The target was the helicase ATP-binding domain of the mitochondrial ATP-dependent RNA helicase MRH4 from Pyricularia oryzae.

Target sequence: DAPPPPREEFLLAAETGSGKTLAYLVPAFNALKEAEASDPDIIAYNQRRAEERALLAKNPGSKIKTRPEPHPTMSRPRVVILVPTAELVDQVGRVAKSLSHVAKARTRMISANMSATMIENDVFSPAGIDILISTPHLLASIAESHPNILSRVSHLVVDEADSLLDRSFSEVTTPIIDRALPSIRQLVLCSATIPRRLDNYLASRFPNMRRI

Starting minibinder sequence: MSENETEEEREARLYRLSELRALKNELFEKYGKYFKAMYRIHDAYLESPDRSIERADYLFKKFDEKYGEEADELLAVAELYVETVEEIDELEAI

This is the structural model for those sequences.
Amino acid sequence: DAPPPPREEFLLAAETGSGKTLAYLVPAFNALKEAEASDPDIIAYNQRRAEERALLAKNPGSKIKTRPEPHPTMSRPRVVILVPTAELVDQVGRVAKSLSHVAKARTRMISANMSATMIENDVFSPAGIDILISTPHLLASIAESHPNILSRVSHLVVDEADSLLDRSFSEVTTPIIDRALPSIRQLVLCSATIPRRLDNYLASRFPNMRRI
Amino acid sequence: MSENETEEEREARLYRLSELRALKNELFEKYGKYFKAMYRIHDAYLESPDRSIERADYLFKKFDEKYGEEADELLAVAELYVETVEEIDELEAI
């Protein structure tokens, strides 16, 4: 077996509103389509659901008790997008949902505008989750209680990296990145500016990151 | 998305979405705290190396013992919540 390819690390240094959101979402959607087609847990889940539906159709009115089974992506998104504000969570979420008419993806958007229980029900819903769009403090709080939330992340985006990797934010954002690194295939940082603090951070932690 | 959406179809879709979001919030407000027990069962199942039907049955037997006669109703409400979320996701993808 060939070793897995090294993870890709990109800095998208693009001006705001230039289509950078689509630039990181399209590869993520392609990866999600591949997972739907090839992930053995998802394939087995879909098979069992089809068999259960067929059984119920053949036995209407029977007292056959079906077992509720969670989607394999419950609380384990493959795509995580970090943004600094609730307004940006909504903006990126709307773009992700507009792409869902082309390729279906379960998009969950969380922010401080939601109650803690609403957030928990959306993330831990048995319906599953593909893309989690969050502010860093909220995701960090969830990960303290539920560390496996980051265990299957394959695509991590840090949007507005000049903000999210600045001093106070970086103390929250960096641990999230570190927890996801073992599973990440692609790390994307987006920033309109590269101030000296960000440049030093990248040189120290991601010296091989490709600047686009 | 096989066809363009008319204004009447768009208004119906948005109205249906508002109904589903209200139902989701209602179920959550009434039953959200009970969903936590289900999350623990599902999370334990997903983290287990044993993902057999027998393992799932064992975990739900413990749920049945804990909640007794209410267990079937709570499971049905949880399923309705999931179906509501799935329909919202489908309509938002249009």

All structures and binding effects described here came from computation, not from measurement.

## Step 1: G32A

G32A was predicted to weaken affinity for the target, so the starting design remained the running best. Neither glycine nor alanine at this helix 1 position held a steady target contact, although binder Tyr39 gained packing against target His146. The contacts did not explain the decline.

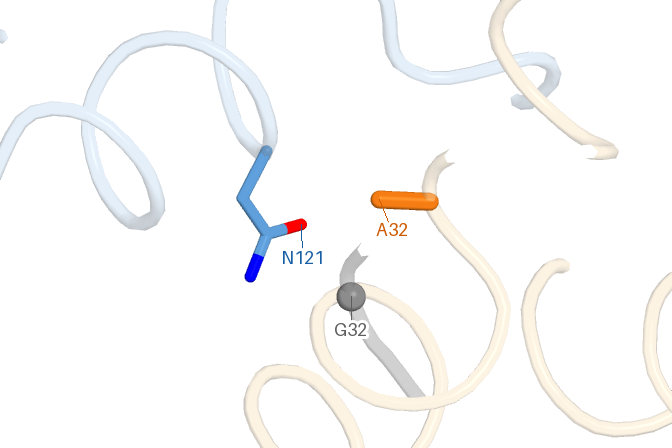
G32A near target Asn121, with the old side chain in gray, the new one in orange and the target in blue. In every panel, a dashed line is a polar contact in that particular model; the text follows the consensus of the predictions, so the two can differ.

## Step 2: H42M/D64P/E92D

H42M/D64P/E92D was computed to be highly unfavorable for binding and was discarded. Beforehand, binder His42 in helix 1 lay against target Pro70 and Met74, Asp64 in helix 2 grazed target Lys65, and Glu92 in helix 3 formed a salt bridge with target Lys97. The variant could not be placed reliably on the target. Proline may have disrupted helix 2, but the effects of the changes could not be separated.

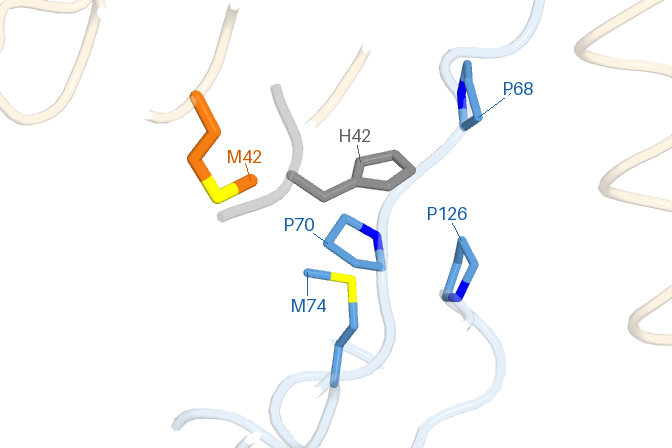
H42M, with the variant superimposed on the earlier design's pose, beside target Pro68, Pro70, Met74 and Pro126.

## Step 3: D64N

In this binder, D64N reduced predicted binding and was not kept. Binder Asp64 had been in marginal contact with target Lys65, whereas asparagine had no stable partner. Elsewhere, binder Met38 gained contact with target Glu69. Because asparagine is similar in size to aspartate but uncharged, the loss may have reflected weaker attraction to this basic stretch of target loop.

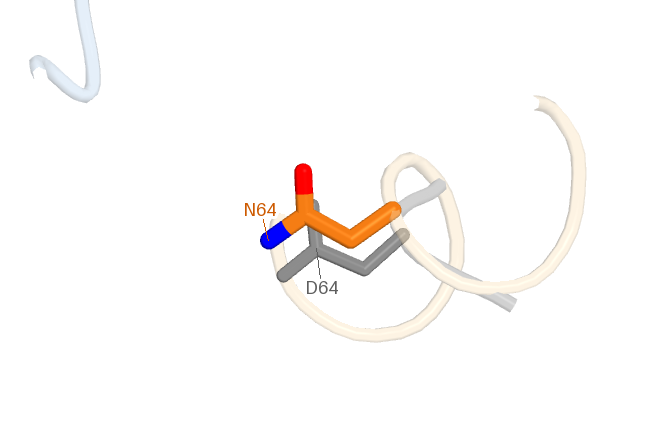
D64N, with the earlier binder superimposed on the new pose and no target residue near enough to be drawn.

## Step 4: F60M

F60M left predicted affinity about as it was, and the running best was unchanged. In helix 2, binder Phe60 had rested on target Arg67 and Pro68, while methionine retained only Pro68. A flexible nonpolar side chain appeared to be an adequate substitute for the aromatic ring.

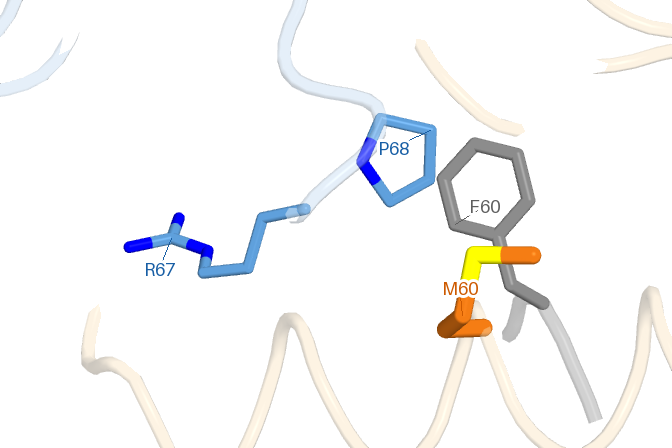
F60M beside target Arg67 and Pro68.

## Step 5: L46Y

L46Y was favorable for modelled binding and became the running best. Binder Leu46 in helix 1 had packed against target Arg76, whereas tyrosine lay against target Asp41 and Pro72. Binder His42 also gained a hydrogen bond to the backbone of target His71, and binder Lys24 and Ala93 gained packing with target Asn121 and His101, respectively. Aromatic rings often pack well against proline, and tyrosine's polar tip probably suited the charged surroundings.

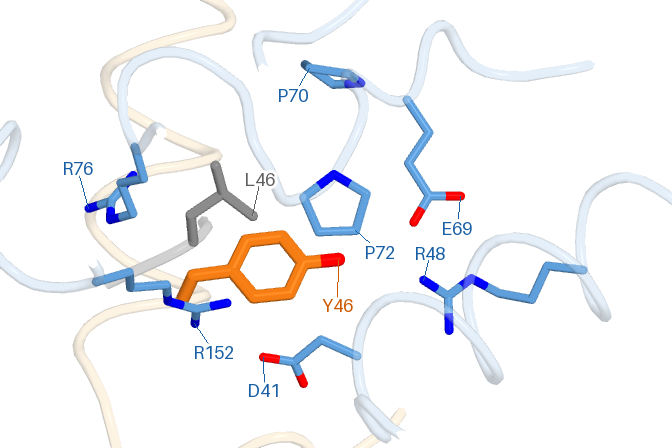
L46Y among target Asp41, Arg48, Glu69, Pro70, Pro72, Arg76 and Arg152.

## Step 6: F28T

In the L46Y binder, F28T reduced computed binding and was dropped. Binder Phe28 in helix 1 had covered target Glu120 and Asn121, but threonine reached only Asn121. That target residue also lost its packing with binder Lys24 and its hydrogen bonds with binder Tyr81. A salt bridge appeared between binder Glu86 and target Arg53. The large ring seemed to support the network around Asn121 in a way that the short, branched threonine could not.

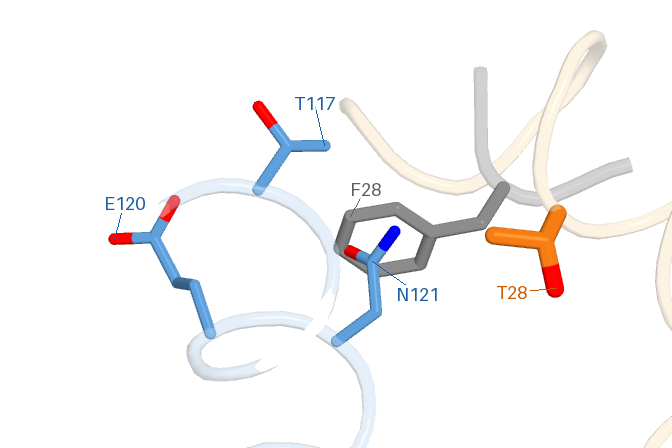
F28T beside target Thr117, Glu120 and Asn121.

## Step 7: M38Q

M38Q had essentially no effect on predicted affinity and was not carried forward. Binder Met38 in helix 1 had contacted target Pro68 and Pro70, and glutamine kept only Pro70. Binder Tyr39 gained packing with target His146 and binder Glu90 a salt bridge with target Lys104, while binder Lys24 lost contact with target Asn121. The position apparently tolerated a polar side chain of similar length.

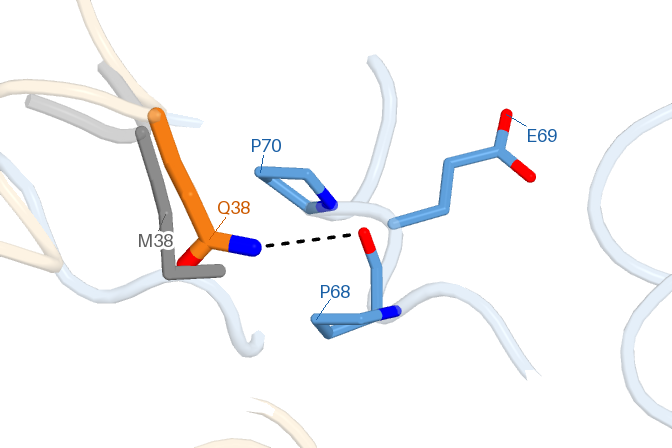
M38Q beside target Pro68, Glu69 and Pro70.

## Step 8: E47I

E47I was predicted to be unfavorable for binding, leaving the L46Y design as the running best. Binder Glu47 in helix 1 had packed against target Arg76 and Asn148 and formed a salt bridge with the arginine. Isoleucine preserved the packing but could not pair with the charge, which suggested that the carboxylate mattered more here than nonpolar bulk.

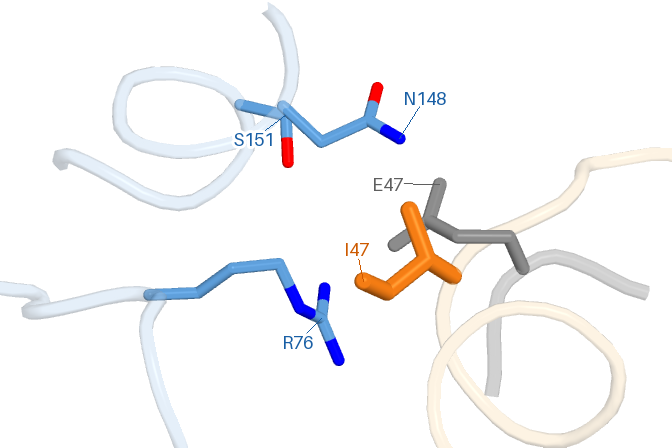
E47I beside target Arg76, Asn148 and Ser151.

## Step 9: A56L

In this binder, A56L boosted predicted binding and joined L46Y in the running best. Binder Ala56 in helix 2 had no persistent target contact in the preceding design, whereas leucine reached target Arg48 and Glu69. Binder His42 also gained packing with target Arg76, and binder Asp64 formed a salt bridge with target Lys65. The longer side chain probably filled a gap, lying along the nonpolar stems of its charged neighbors.

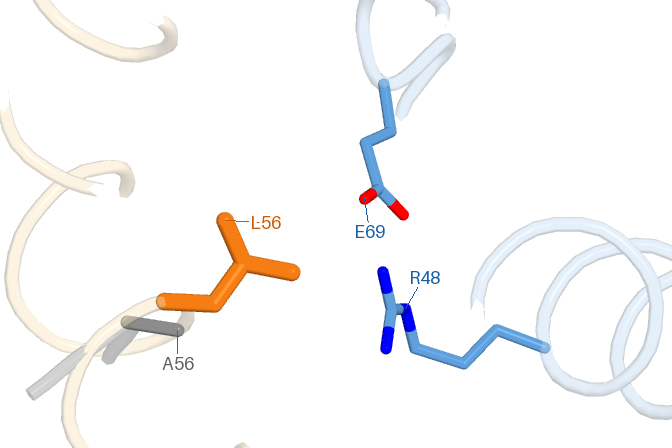
A56L beside target Arg48 and Glu69.

## Step 10: M38L

M38L left computed affinity roughly unchanged and was not adopted. Binder Met38 had rested on target Pro70, while leucine only brushed target Pro68, Pro70 and Met74. Together with M38Q, this suggested that the exact packing of methionine contributed little.

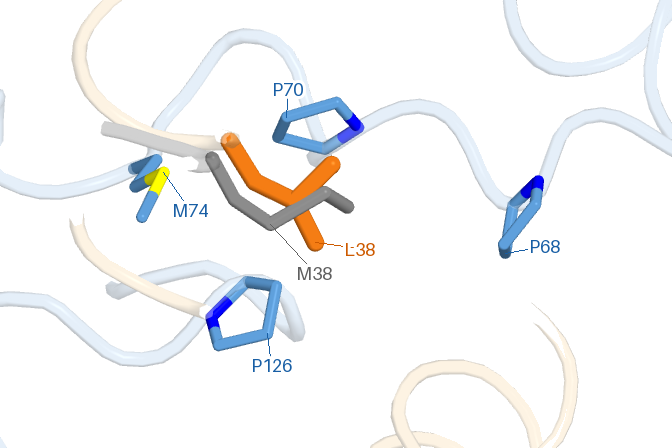
M38L beside target Pro68, Pro70, Met74 and Pro126.

## Step 11: K36H

K36H was neutral for predicted binding, and the running best kept its lysine. Either side chain at this helix 1 position made only glancing contact with target Glu120, which probably accounted for the lack of effect. Elsewhere, binder Glu79 gained a salt bridge with target Arg49 but also approached the like charge of target Glu52.

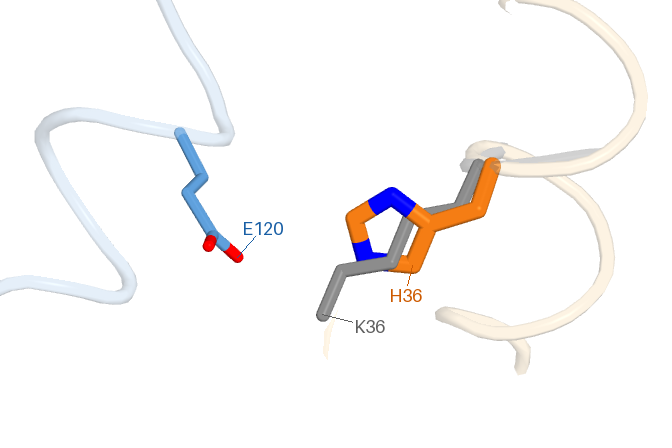
K36H beside target Glu120.

## Step 12: R51N/L56E/E79L

In this binder, R51N/L56E/E79L sharply reduced modelled binding and was rejected. Binder Arg51, in a loop, had formed a salt bridge with target Asp41, but asparagine made no lasting contact. Glutamate at binder position 56 gave up leucine's packing on target Arg48 and Glu69 and put a negative charge near Glu69. In helix 3, binder Glu79 had contacted target Pro68, whereas leucine met target Arg49 and Glu52.

Binder Lys24 also came near the like charge of target Arg108, binder Phe28 lost target Thr117, and binder Asp43 gained packing with target Arg76. Charge repulsion and the lost salt bridge were plausible causes, although none of these changes was tested alone.

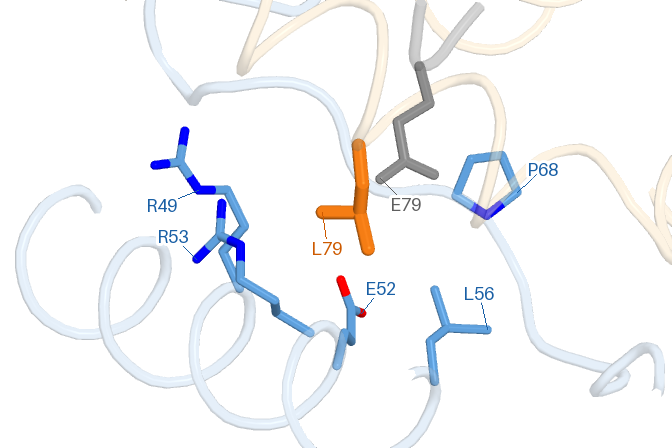
E79L among target Arg49, Glu52, Arg53, Leu56 and Pro68.

## Step 13: F60L/K61D/D72Y

F60L/K61D/D72Y weakened predicted affinity and was set aside. In helix 2, binder Leu60 kept phenylalanine's contact with target Arg67 but not Glu69. Binder Asp61 formed a salt bridge with target Arg67, where lysine had had no steady partner. In helix 3, D72Y exchanged a salt bridge with target Lys65 for packing against target Lys63.

Binder Glu47 gained a hydrogen bond to target Ser151, and binder Leu74 replaced Leu75 against target Pro68. Binder Val85 and Glu92 lost their packing with target Ala127 and Lys97, respectively. The losses along helix 3 may have outweighed the gains, but no individual change could be blamed.

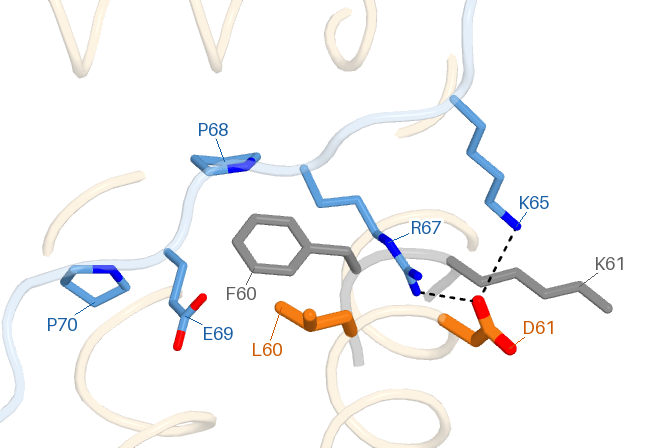
F60L/K61D beside target Lys65, Arg67, Pro68, Glu69 and Pro70.

## Step 14: Y39N

Y39N was computed to be favorable for binding and was added to L46Y/A56L in the running best. Binder Tyr39 in helix 1 had lain against target Met74, Ser75 and Phe124. Asparagine kept the packing with Met74 and Phe124 and formed a hydrogen bond to Ser75, while binder Lys36 gained contact with target Phe124. The compact amide probably matched the serine better than the bulky ring had.

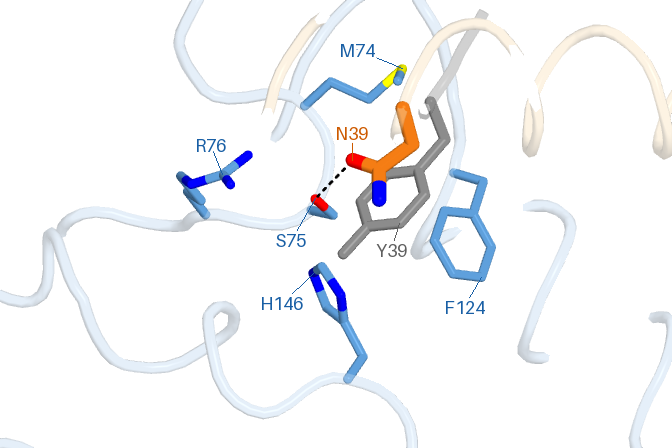
Y39N among target Met74, Ser75, Arg76, Phe124 and His146.

## Step 15: F63L/L75N/A78V

In this binder, F63L/L75N/A78V boosted predicted binding, and all three changes were kept. Binder position 63 in helix 2 had no steady target contact before or after. In helix 3, binder Asn75 packed against target Pro68 as leucine had, and Val78 reached target Pro68 and Pro126, where alanine had made no stable contact.

Binder Met1 and Met38 gained packing with target His101 and Pro126, respectively, and binder His42 gained a hydrogen bond to the backbone of target Met74. In helix 2, Leu56 lost contact with target Arg67, Phe60 lost target Glu69, and Asp64 lost its salt bridge with target Lys65. Valine may have filled a nonpolar space between the prolines, but its contribution was not isolated.

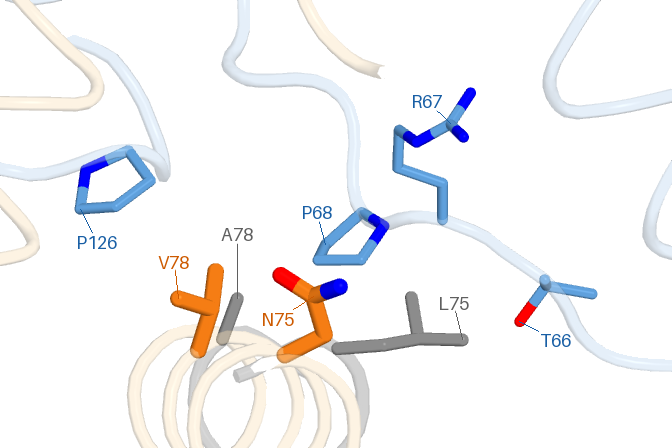
L75N/A78V beside target Thr66, Arg67, Pro68 and Pro126.

## Resulting design

The best design overall carried Y39N/L46Y/A56L/F63L/L75N/A78V. It was predicted to bind far better than the starting design, and its interface was modelled with confidence.

Final sequence: MSENETEEEREARLYRLSELRALKNELFEKYGKYFKAMNRIHDAYYESPDRSIERLDYLFKKLDEKYGEEADELNAVVELYVETVEEIDELEAI

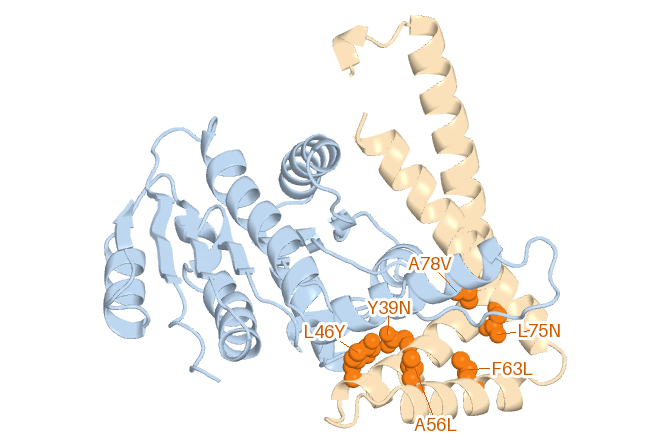
The whole final complex, with the target in pale blue, the binder in pale orange and the side chains that differ from the start as orange spheres.

## What the predictions favored

Helix 1 carried much of the modelled interface. The predictions favored a large ring at binder position 28 against target Thr117, Glu120 and Asn121, a compact hydrogen-bonding side chain at 39 for target Ser75, tyrosine at 46 against target Asp41 and Pro72, and an acid at 47 near target Arg76 and Asn148. Binder His42 hydrogen-bonded to the backbone of the target's proline-rich loop, although it was never changed alone.

In helix 2, they favored a nonpolar side chain at 56 long enough to reach target Arg48 and Glu69, and aspartate over asparagine at 64. Binder Leu63, Asn75 and Val78 were favored as a set, with the latter two against target Pro68. Binder Tyr81 hydrogen-bonded to target Asn121. Salt bridges joined binder Lys24, Asp43, Arg51, Asp72, Asp89 and Glu92 to target Asp122, Arg76, Asp41, Lys65, Arg108 and Lys97, respectively, although their individual value was not established. Binder positions 36, 38 and 60 tolerated the single changes tried.

The predictions argued against removing the negative charge at binder position 47 or 64, replacing the ring at 28 with a small polar side chain, or putting alanine in place of Gly32. Less directly, the combined changes argued against proline within helix 2 and against an acid at binder position 56 facing target Glu69.